An arginine stood on a loop beside a run of hydrophobic strand residues, offering a binder both a positive charge and a long flank to lie against. It belonged to the target of this design run, an Arc family DNA-binding protein from Periweissella, and the binder was an antibody Fv. All structures and outcomes here were computed, and none was checked by experiment.

Target sequence: MAKKQFLLRIDYDLYTQIEAYAKRQHLSVNSSITTLLSQSIEREGSLEQRRFVGLTVDGSQITPEHNLIEVKGIYYRFVIINNSIPDLNHQYLISNVQDNVLILTDLSLSNAL

Starting binder: VH: EVQLVESGGGLVQPGGSLRLSCAASGFTFSKYWMSWVRQAPGKGLEWVSVISYSGSTNYADSVKGRFTISRHNSKNTLYLQMNSLRAEDTAVYYCARHGQQFSVWGQGTTVTVSS VL: DIVMTQSPSFLSASVGDRVTITCRASQGIEIFLAWYQQKPGKAPKLLIYAAFLLKSGVPSRFSGSGSGTEFTLTISSLQPEDFATYYCQQSYDFFRPTFGQGTKLEIK

The two are predicted to dock like this:
């Protein structure tokens, strides 16, 4: 993988915090910075789909045979955590977004984990 | 406990017929899509057929026209009617809950098609 | 049909090794990929779904990554109970899922 080099200026206090993190993780400072930035970028997801995190949807909005859920009149890809089959009578929480796919948690299941 | 238990496998001649059953327990069977998946001796997994909770079906090309998937929701039972059996249908047949992944499987039942 | 191709078909490794198995789809399948472990005489066991989500109860040494057409299953430190055959499976086509041909992981 090609790598880009550049100069980064940061506050001394922030650098000290990064050094402490690097020691705890057994990483170099450079590796610690790239790890923290990569994790932060991954958490952003798509801004459009991220605004749906926290919404509740009905199972009737899901078309499982096309891997689609309707949210506010628009169809999105979805995955259900820990169980693959939607139920028309259940409610689901949009709990995350990954690669423009909505991650759903079933709110109506008896907890049988 | 969620369980799927297949039965009805056995030895059958080419051109013969066999009906497999899968007894489901520990979950609301009528709310789930169900599939059959098979594995020939020493080979990989092959999806065979699916049935929705409303009765819609699909089949792998290799079995289309010969196999019929069905369900009886009040008996919590999935079926696979296999007709015009061929040697290449020899496999362990698994019942599984269908979805974006197969999270629940039965133990399998063995079908042997041989003269 | 969406063809799933695994590599390698056989892998020989020692306890403690880091093992990587790959799965390629004949078309983009987004994250709709699952990984299974199967031991002789047993039904397959789900390990990973949605390319990266670990099934409850599966050890954290298993991880999955990838999207689109290229996917990877990694075992970070191989244990004796991990010697098995591994399968990938796409559910992008919900009505017609397909499996990879399998990767047999053997003790060296």
């Amino acid at each position: 993988m090609a790598k880009k080099q550049f100069l980064l200026r940061i506050d001394y206090d922030l650098y000290t915090q990064i050094e402490a993190y690097a020691k705890r993780q057994h990483l170099s400072v450079n590796s610690s910075i790239t790890t923290l930035l990569s994790q932060s970028i991954e958490r952003e997801g798509s801004l459009e789909q991220r605004r749906f995190v926290g919404l509740t949807v009905d199972g009737s909005q899901i078309t499982p045979e096309h891997n689609l859920i309707e949210v506010k009149g628009i169809y999105y890809r979805f995955v259900i955590i820990n169980n693959s089959i939607p139920d028309l009578n259940h409610q689901y929480l949009i709990s995350n977004v990954q690669d423009n796919v909505l991650i759903l948690t079933d709110l109506s299941l008896s907890n049988a984990l | 406990e969620v369980q799927l238990v297949e039965s009805g496998g056995g030895l059958v001649q080419p051109g013969g017929s066999l009906r497999l059953s899968c007894a489901a327990s520990g979950f609301t069977f009528s709310k789930y899509w169900m599939s059959w998946v098979r594995q020939a001796p020493g080979k990989g997994l092959e999806w065979v057929s699916v049935i929705s909770y409303s009765g819609s079906t699909n089949y792998a090309d290799s079995v289309k026209g010969r196999f019929t998937i069905s369900r009886h929701n009040s008996k919590n039972t999935l079926y696979l009617q296999m007709n015009s059996l061929r040697a290449e249908d020899t496999a362990v047949y698994y019942c599984a809950r269908h979805g974006q992944q197969f999270s629940v499987w039965g133990q399998g039942t063995t079908v042997t098609v041989s003269s | 049909d969406i063809v799933m191709t695994q590599s390698p078909s056989f892998l020989s490794a020692s306890v403690g090794d880091r093992v990587t198995i790959t799965c390629r789809a004949s078309q983009g399948i987004e994250i709709f990929l699952a990984w299974y472990q199967q031991k002789p005489g047993k039904a397959p066991k789900l390990l990973i779904y949605a390319a990266f989500l670990l099934k409850s109860g599966v050890p954290s040494r298993f991880s999955g990554s990838g999207s689109g057409t290229e996917f990877t299953l990694t075992i970070s430190s191989l244990q004796p109970e991990d010697f098995a055959t591994y399968y990938c499976q796409q559910s992008y086509d919900f009505f017609r899922p397909t499996f990879g041909q399998g990767t047999k992981l053997e003790i060296k």

Numbering is sequential along each chain rather than by an antibody scheme. In the starting model, light-chain E30 formed a salt bridge with that arginine, target R77, while other light-chain residues covered target V79, I81 and V101. The heavy chain lay against target E65, S84, I85 and D87. This design was the first running best.

## Round 1: heavy-chain 101 and light-chain 30

When heavy-chain Q101->G / light-chain E30->F was introduced, the predicted verdict was a large impairment of binding. The glutamine had rested on target S84, and the glutamate had paired with target R77. The variant could not be placed reliably on the target, so there were no new contacts to read, and neither replacement could be blamed individually.

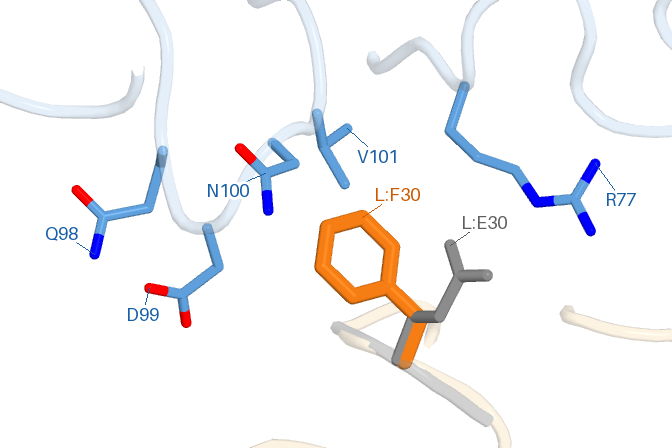
Light-chain E30->F laid onto the earlier pose near target R77, D99 and V101, with the old side chain in gray, the new one in orange and the target's residues in blue. Only one of the repeated predictions is pictured each time, with dashes for its possible hydrogen bonds; only those that persist from model to model count as bonds in the text.

## Round 2: light-chain 30

What light-chain E30->L did to predicted binding was improve it, and this variant became the running best. The leucine gave up the salt bridge to target R77 and settled against target V101. Light-chain I31 picked up target Q98, light-chain F52 reached target I103, and heavy-chain Q100 gained a hydrogen bond to the backbone of target I80, although hydrogen bonds to target N67 were lost.

An exposed salt bridge competes with water and is often worth little. Covering a valine with another nonpolar side chain was plausibly the better bargain.

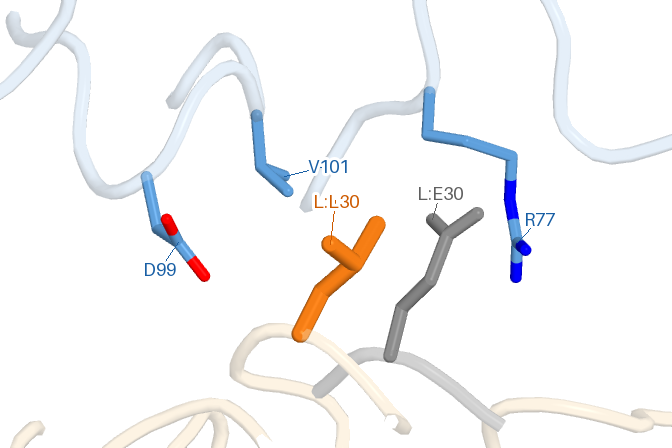
Light-chain E30->L with target R77, D99 and V101.

## Round 3: heavy-chain 98 and light-chain 31

Heavy-chain H98->F / light-chain I31->S came out as strongly affinity-reducing in the prediction. The histidine had only grazed target I85, whereas the isoleucine had lain against target Q98 and V101. A small, polar serine would cover that surface poorly, but with both replacements made together and no dependable model of the complex, the cause stayed open.

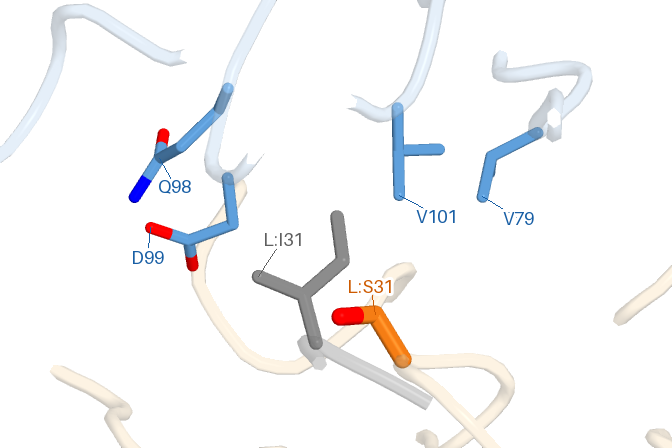
Light-chain I31->S with target V79, Q98, D99 and V101.

## Round 4: light-chain 30

In comparison to the running best, the binder carrying light-chain L30->N showed a loss of predicted affinity. Asparagine hydrogen-bonded to the backbone of target D99 but left target V101. Heavy-chain Q100 also lost its bond to target I80, and light-chain Y92 stopped leaning on target R77. The new polar contact apparently did not repay the lost packing.

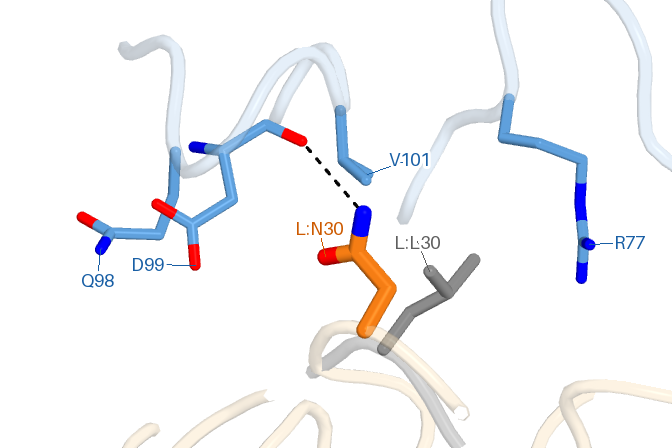
Light-chain L30->N with target R77, Q98, D99 and V101.

## Round 5: light-chain 31

With light-chain I31->V, the binder was predicted to grip the target worse. Valine, one carbon smaller, still touched target Q98 and V101. The losses came elsewhere: light-chain S67's hydrogen bond to target D99, heavy-chain Q100's to target I80, and light-chain Y92's packing against target R77. The shorter side chain may have let the binder sit a little differently.

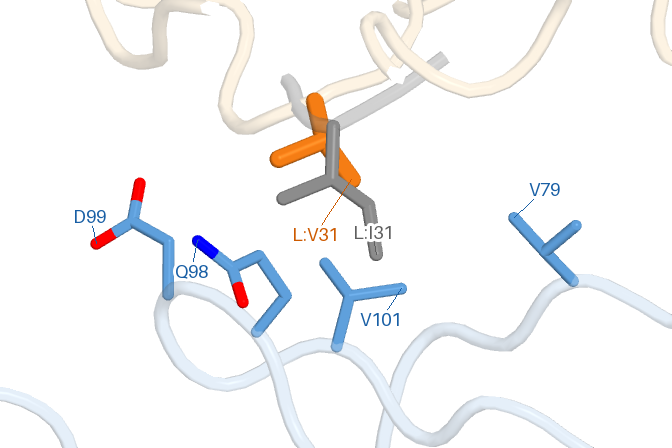
Light-chain I31->V with target V79, Q98, D99 and V101.

## Round 6: light-chain 32 and 52

When light-chain F32->N / F52->W was modeled, the complex was severely destabilized, and no convincing arrangement emerged. Light-chain F32 had spread across target R77, F78, V79 and V101, while light-chain F52 had met target Q98 and I103. Removing a central aromatic ring could have been costly, as could crowding in a tryptophan, and this round did not separate the two.

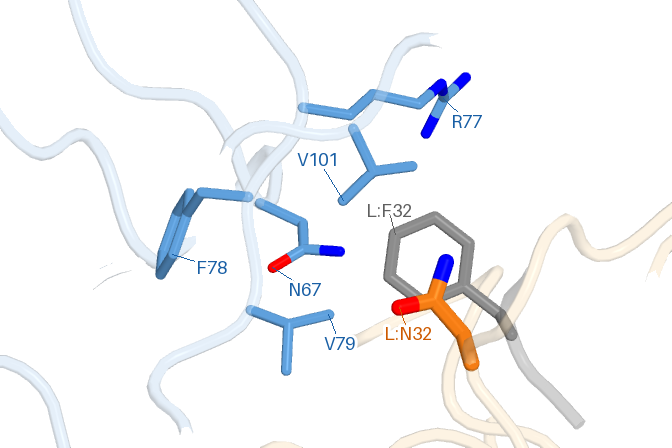
Light-chain F32->N with target N67, R77, F78, V79 and V101.

## Round 7: light-chain 31

Introducing light-chain I31->L brought a prediction of greatly impaired binding. The isoleucine's contacts with target Q98 and V101 gave way to a complex too uncertain to inspect. Leucine has the same atoms but branches one carbon farther from the backbone. Together with the milder loss for valine, this suggested that the position needed both isoleucine's early branch and its length.

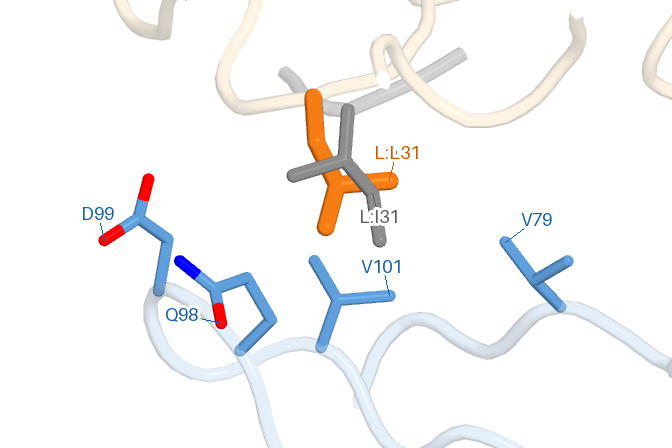
Light-chain I31->L with target V79, Q98, D99 and V101.

## Round 8: light-chain 49

The effect of light-chain Y49->W on modeled binding was to reduce it. This framework tyrosine had rested on target V79 and hydrogen-bonded to the backbone of target N82. Tryptophan kept V79 and added target I81, but dropped the hydrogen bond. Heavy-chain Q100's bond to target I80 and light-chain F94's contact with target N67 also went. The extra bulk seemed a poor trade for the hydroxyl.

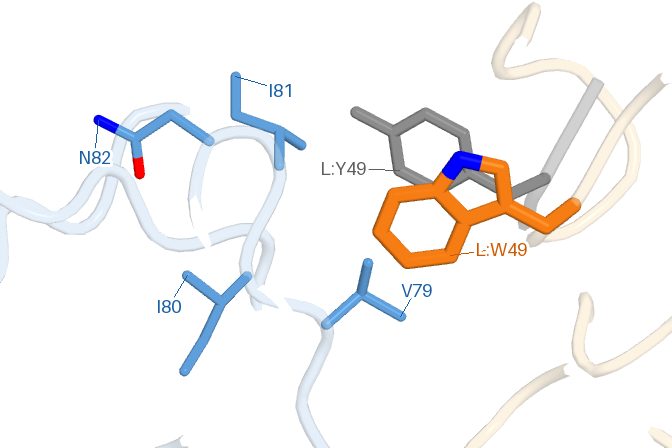
Light-chain Y49->W with target V79, I80, I81 and N82.

## Round 9: light-chain 30

Light-chain L30->D was computed to be sharply affinity-reducing. Where leucine had covered target V101, aspartate yielded no trustworthy complex. It may have been too short to pair with target R77 as the original glutamate had, leaving its charge near a valine and the like-charged target D99. That would also explain why neutral asparagine did less harm.

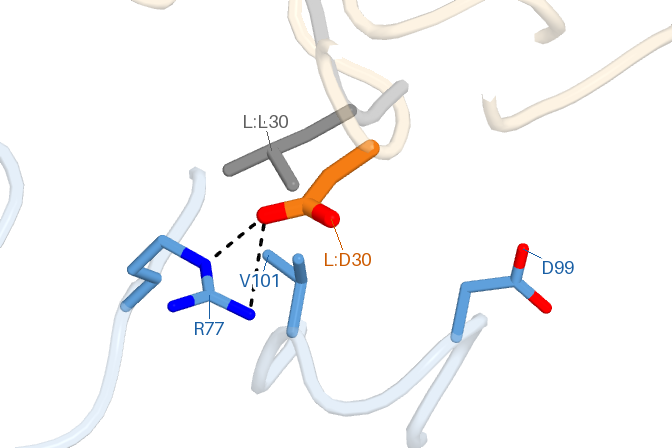
Light-chain L30->D with target R77, D99 and V101.

## Round 10: heavy-chain 99

Compared with the running best, the binder carrying heavy-chain G99->P showed a gain in predicted affinity, and it took over as the running best. Glycine had only brushed target S84, whereas proline lay against target I85. Heavy-chain Y53 also gained contact with target E65.

The gain came even though heavy-chain Q100 lost its bonds to the backbone of target F78 and I80, and light-chain Y92 its packing on target R77. Those contacts were evidently negotiable. Proline may have helped by giving CDR-H3 a side chain here and restricting the loop's flexibility.

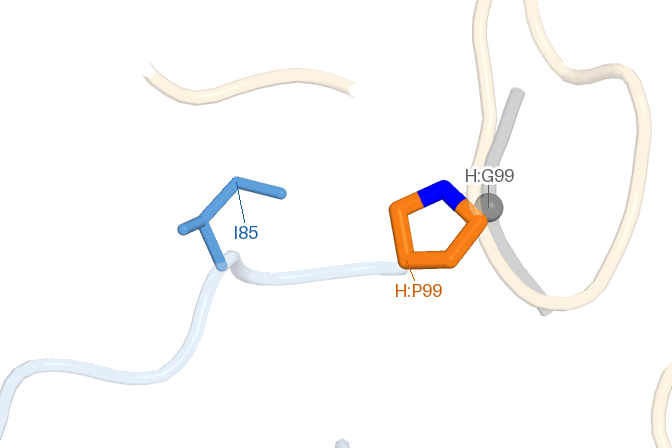
Heavy-chain G99->P beside target I85, with the old binder laid onto the new pose.

## Round 11: heavy-chain 99 and light-chain 92

With heavy-chain P99->N / light-chain Y92->D, the binder was expected to grip the target about the same, and the running best stood. Asparagine kept the contact with target I85 and added hydrogen bonding to target N83. Aspartate kept the backbone hydrogen bond to target R77 and added a salt bridge to it. Light-chain Y49 also reached target N83, and light-chain F94 touched target E65.

The added polar contacts may only have paid for the water they displaced, or one replacement may have offset the other.

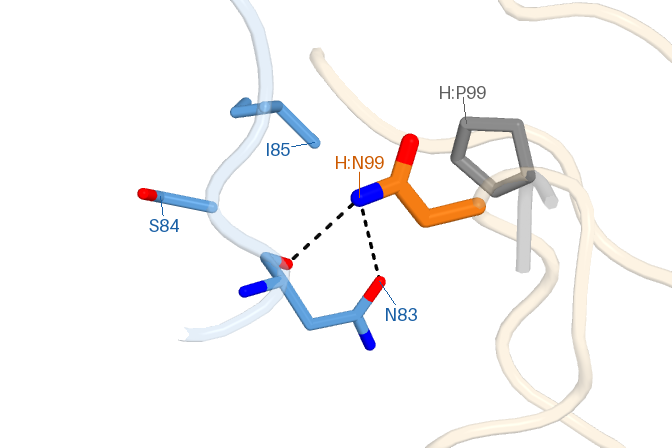
Heavy-chain P99->N with target N83, S84 and I85.

## Round 12: light-chain 55

When light-chain K55->Q was modeled, the complex was essentially unaffected. Neither side chain made lasting contact with the target, so removing the charge probably mattered little. The lysine stayed.

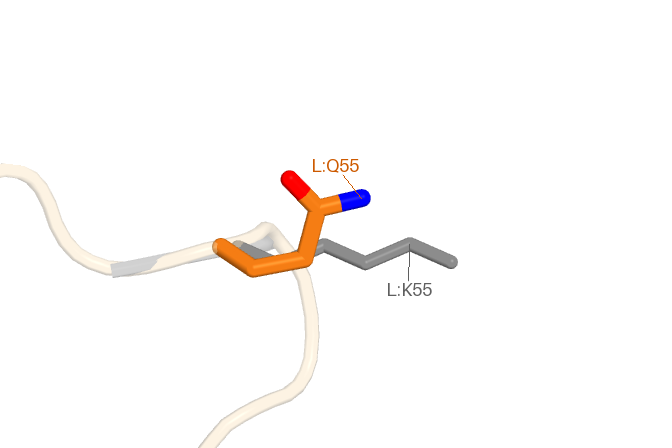
Light-chain K55->Q, with no target residue close enough to draw.

## Round 13: heavy-chain 101

With heavy-chain Q101->G introduced alone, the predicted verdict was no real change, and it was not adopted. By now the glutamine had no persistent target contact, and glycine made none either, though light-chain F52 slipped off target I103. This cast some suspicion on the phenylalanine in round 1, but the glutamine had still touched target S84 in that earlier design.

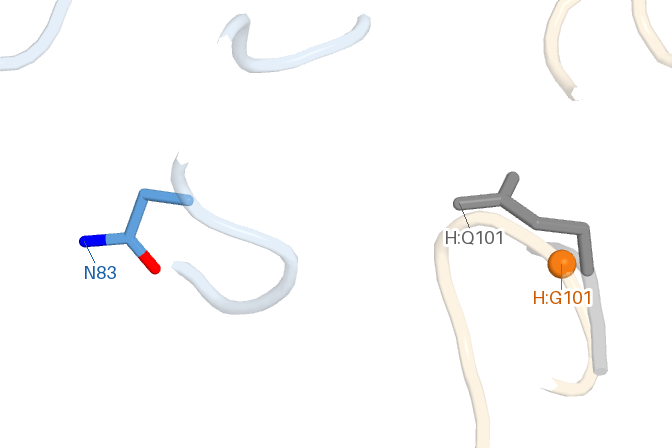
Heavy-chain Q101->G near target N83.

## Round 14: heavy-chain 53 and light-chain 94

What heavy-chain Y53->R / light-chain F94->W did to predicted binding was weaken it. The tyrosine had lain against target P64 and E65, which arginine scarcely reached despite the glutamate's opposite charge. Tryptophan extended the phenylalanine's contact with target N67 to target H66 and R77, and heavy-chain Q100 regained its bond to target F78. Lost tyrosine packing was a plausible cause, but neither replacement was tried alone.

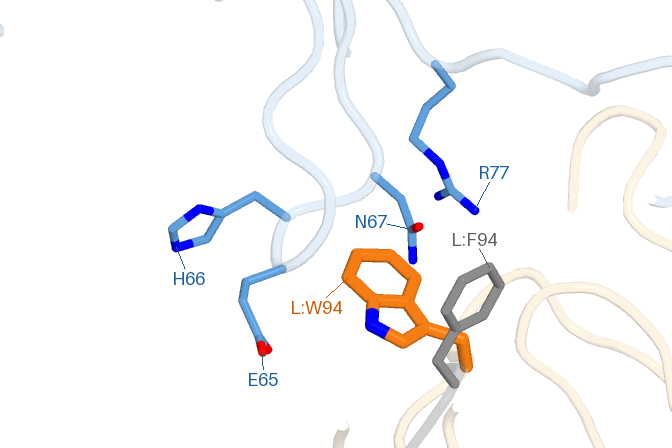
Light-chain F94->W with target E65, H66, N67 and R77.

## Round 15: heavy-chain 101 and light-chain 52

Heavy-chain Q101->G / light-chain F52->Y was predicted to be affinity-enhancing, and both replacements entered the running best. Position 101 still made no lasting contact. The new tyrosine kept target Q98 and let go of target I103. Heavy-chain Q100 settled against target I80 and hydrogen-bonded to the backbone of I80 and N83, while light-chain Y49 lost its bond to target N82.

Since the glycine alone had been neutral in the same design, the tyrosine, by itself or in combination, probably made the difference. Its hydroxyl might suit the polar surroundings of target Q98, though it formed no new hydrogen bond that would explain the gain.

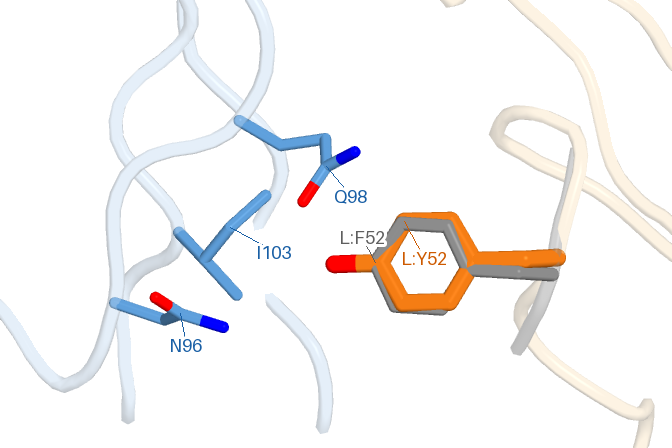
Light-chain F52->Y with target N96, Q98 and I103.

## Round 16: heavy-chain 98

Against the running best, the binder carrying heavy-chain H98->F showed a loss of predicted affinity. Neither residue stayed in touch with the target, so contacts offered no explanation. The histidine may have supported the shape of CDR-H3, and its replacement could have contributed to the result of round 3.

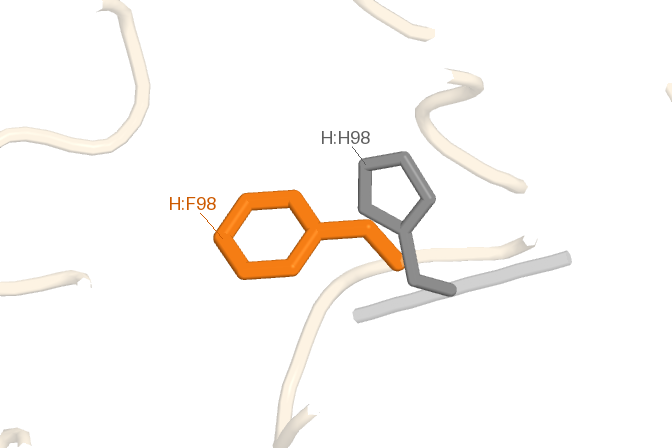
Heavy-chain H98->F, with no target residue close enough to draw.

## What the predictions favored

The best design overall came from round 15 and carried light-chain E30->L / F52->Y and heavy-chain G99->P / Q101->G. It was predicted to bind far better than the start, with a confidently modeled interface.

Final binder: VH: EVQLVESGGGLVQPGGSLRLSCAASGFTFSKYWMSWVRQAPGKGLEWVSVISYSGSTNYADSVKGRFTISRHNSKNTLYLQMNSLRAEDTAVYYCARHPQGFSVWGQGTTVTVSS VL: DIVMTQSPSFLSASVGDRVTITCRASQGILIFLAWYQQKPGKAPKLLIYAAYLLKSGVPSRFSGSGSGTEFTLTISSLQPEDFATYYCQQSYDFFRPTFGQGTKLEIK

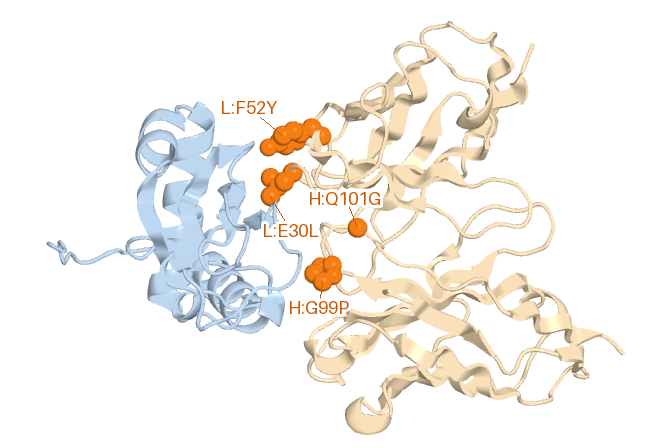
The final complex, with the target in pale blue, the binder in pale orange and the side chains that differ from the start as orange spheres.

The predictions favored a closely fitted nonpolar cover over target V101 and its neighbors: leucine at light-chain 30 and isoleucine at 31, with F32 bridging target V101 and R77. Tyrosine was preferred at light-chain 52, against target Q98, and at light-chain 49, which ended up hydrogen-bonded to the backbone of target I81.

In the heavy chain, proline beat glycine at 99, although its contact with target I85 did not persist in the final model, where K31 and Y32 covered that residue. Heavy-chain Q100 supplied hydrogen bonds to the target's backbone at I80 and N83. Target E65 was held by the hydroxyls of heavy-chain S52, S54 and S56 and flanked by heavy-chain W33 and Y53 and light-chain F95, an arrangement that was mostly left untested.

The predictions argued against short polar or acidic side chains at light-chain 30, even close relatives of isoleucine at light-chain 31, tryptophan at light-chain 49 and phenylalanine at heavy-chain 98. Target R77 needed no salt bridge: the favored design met it with an aromatic ring and a backbone hydrogen bond from light-chain Y92.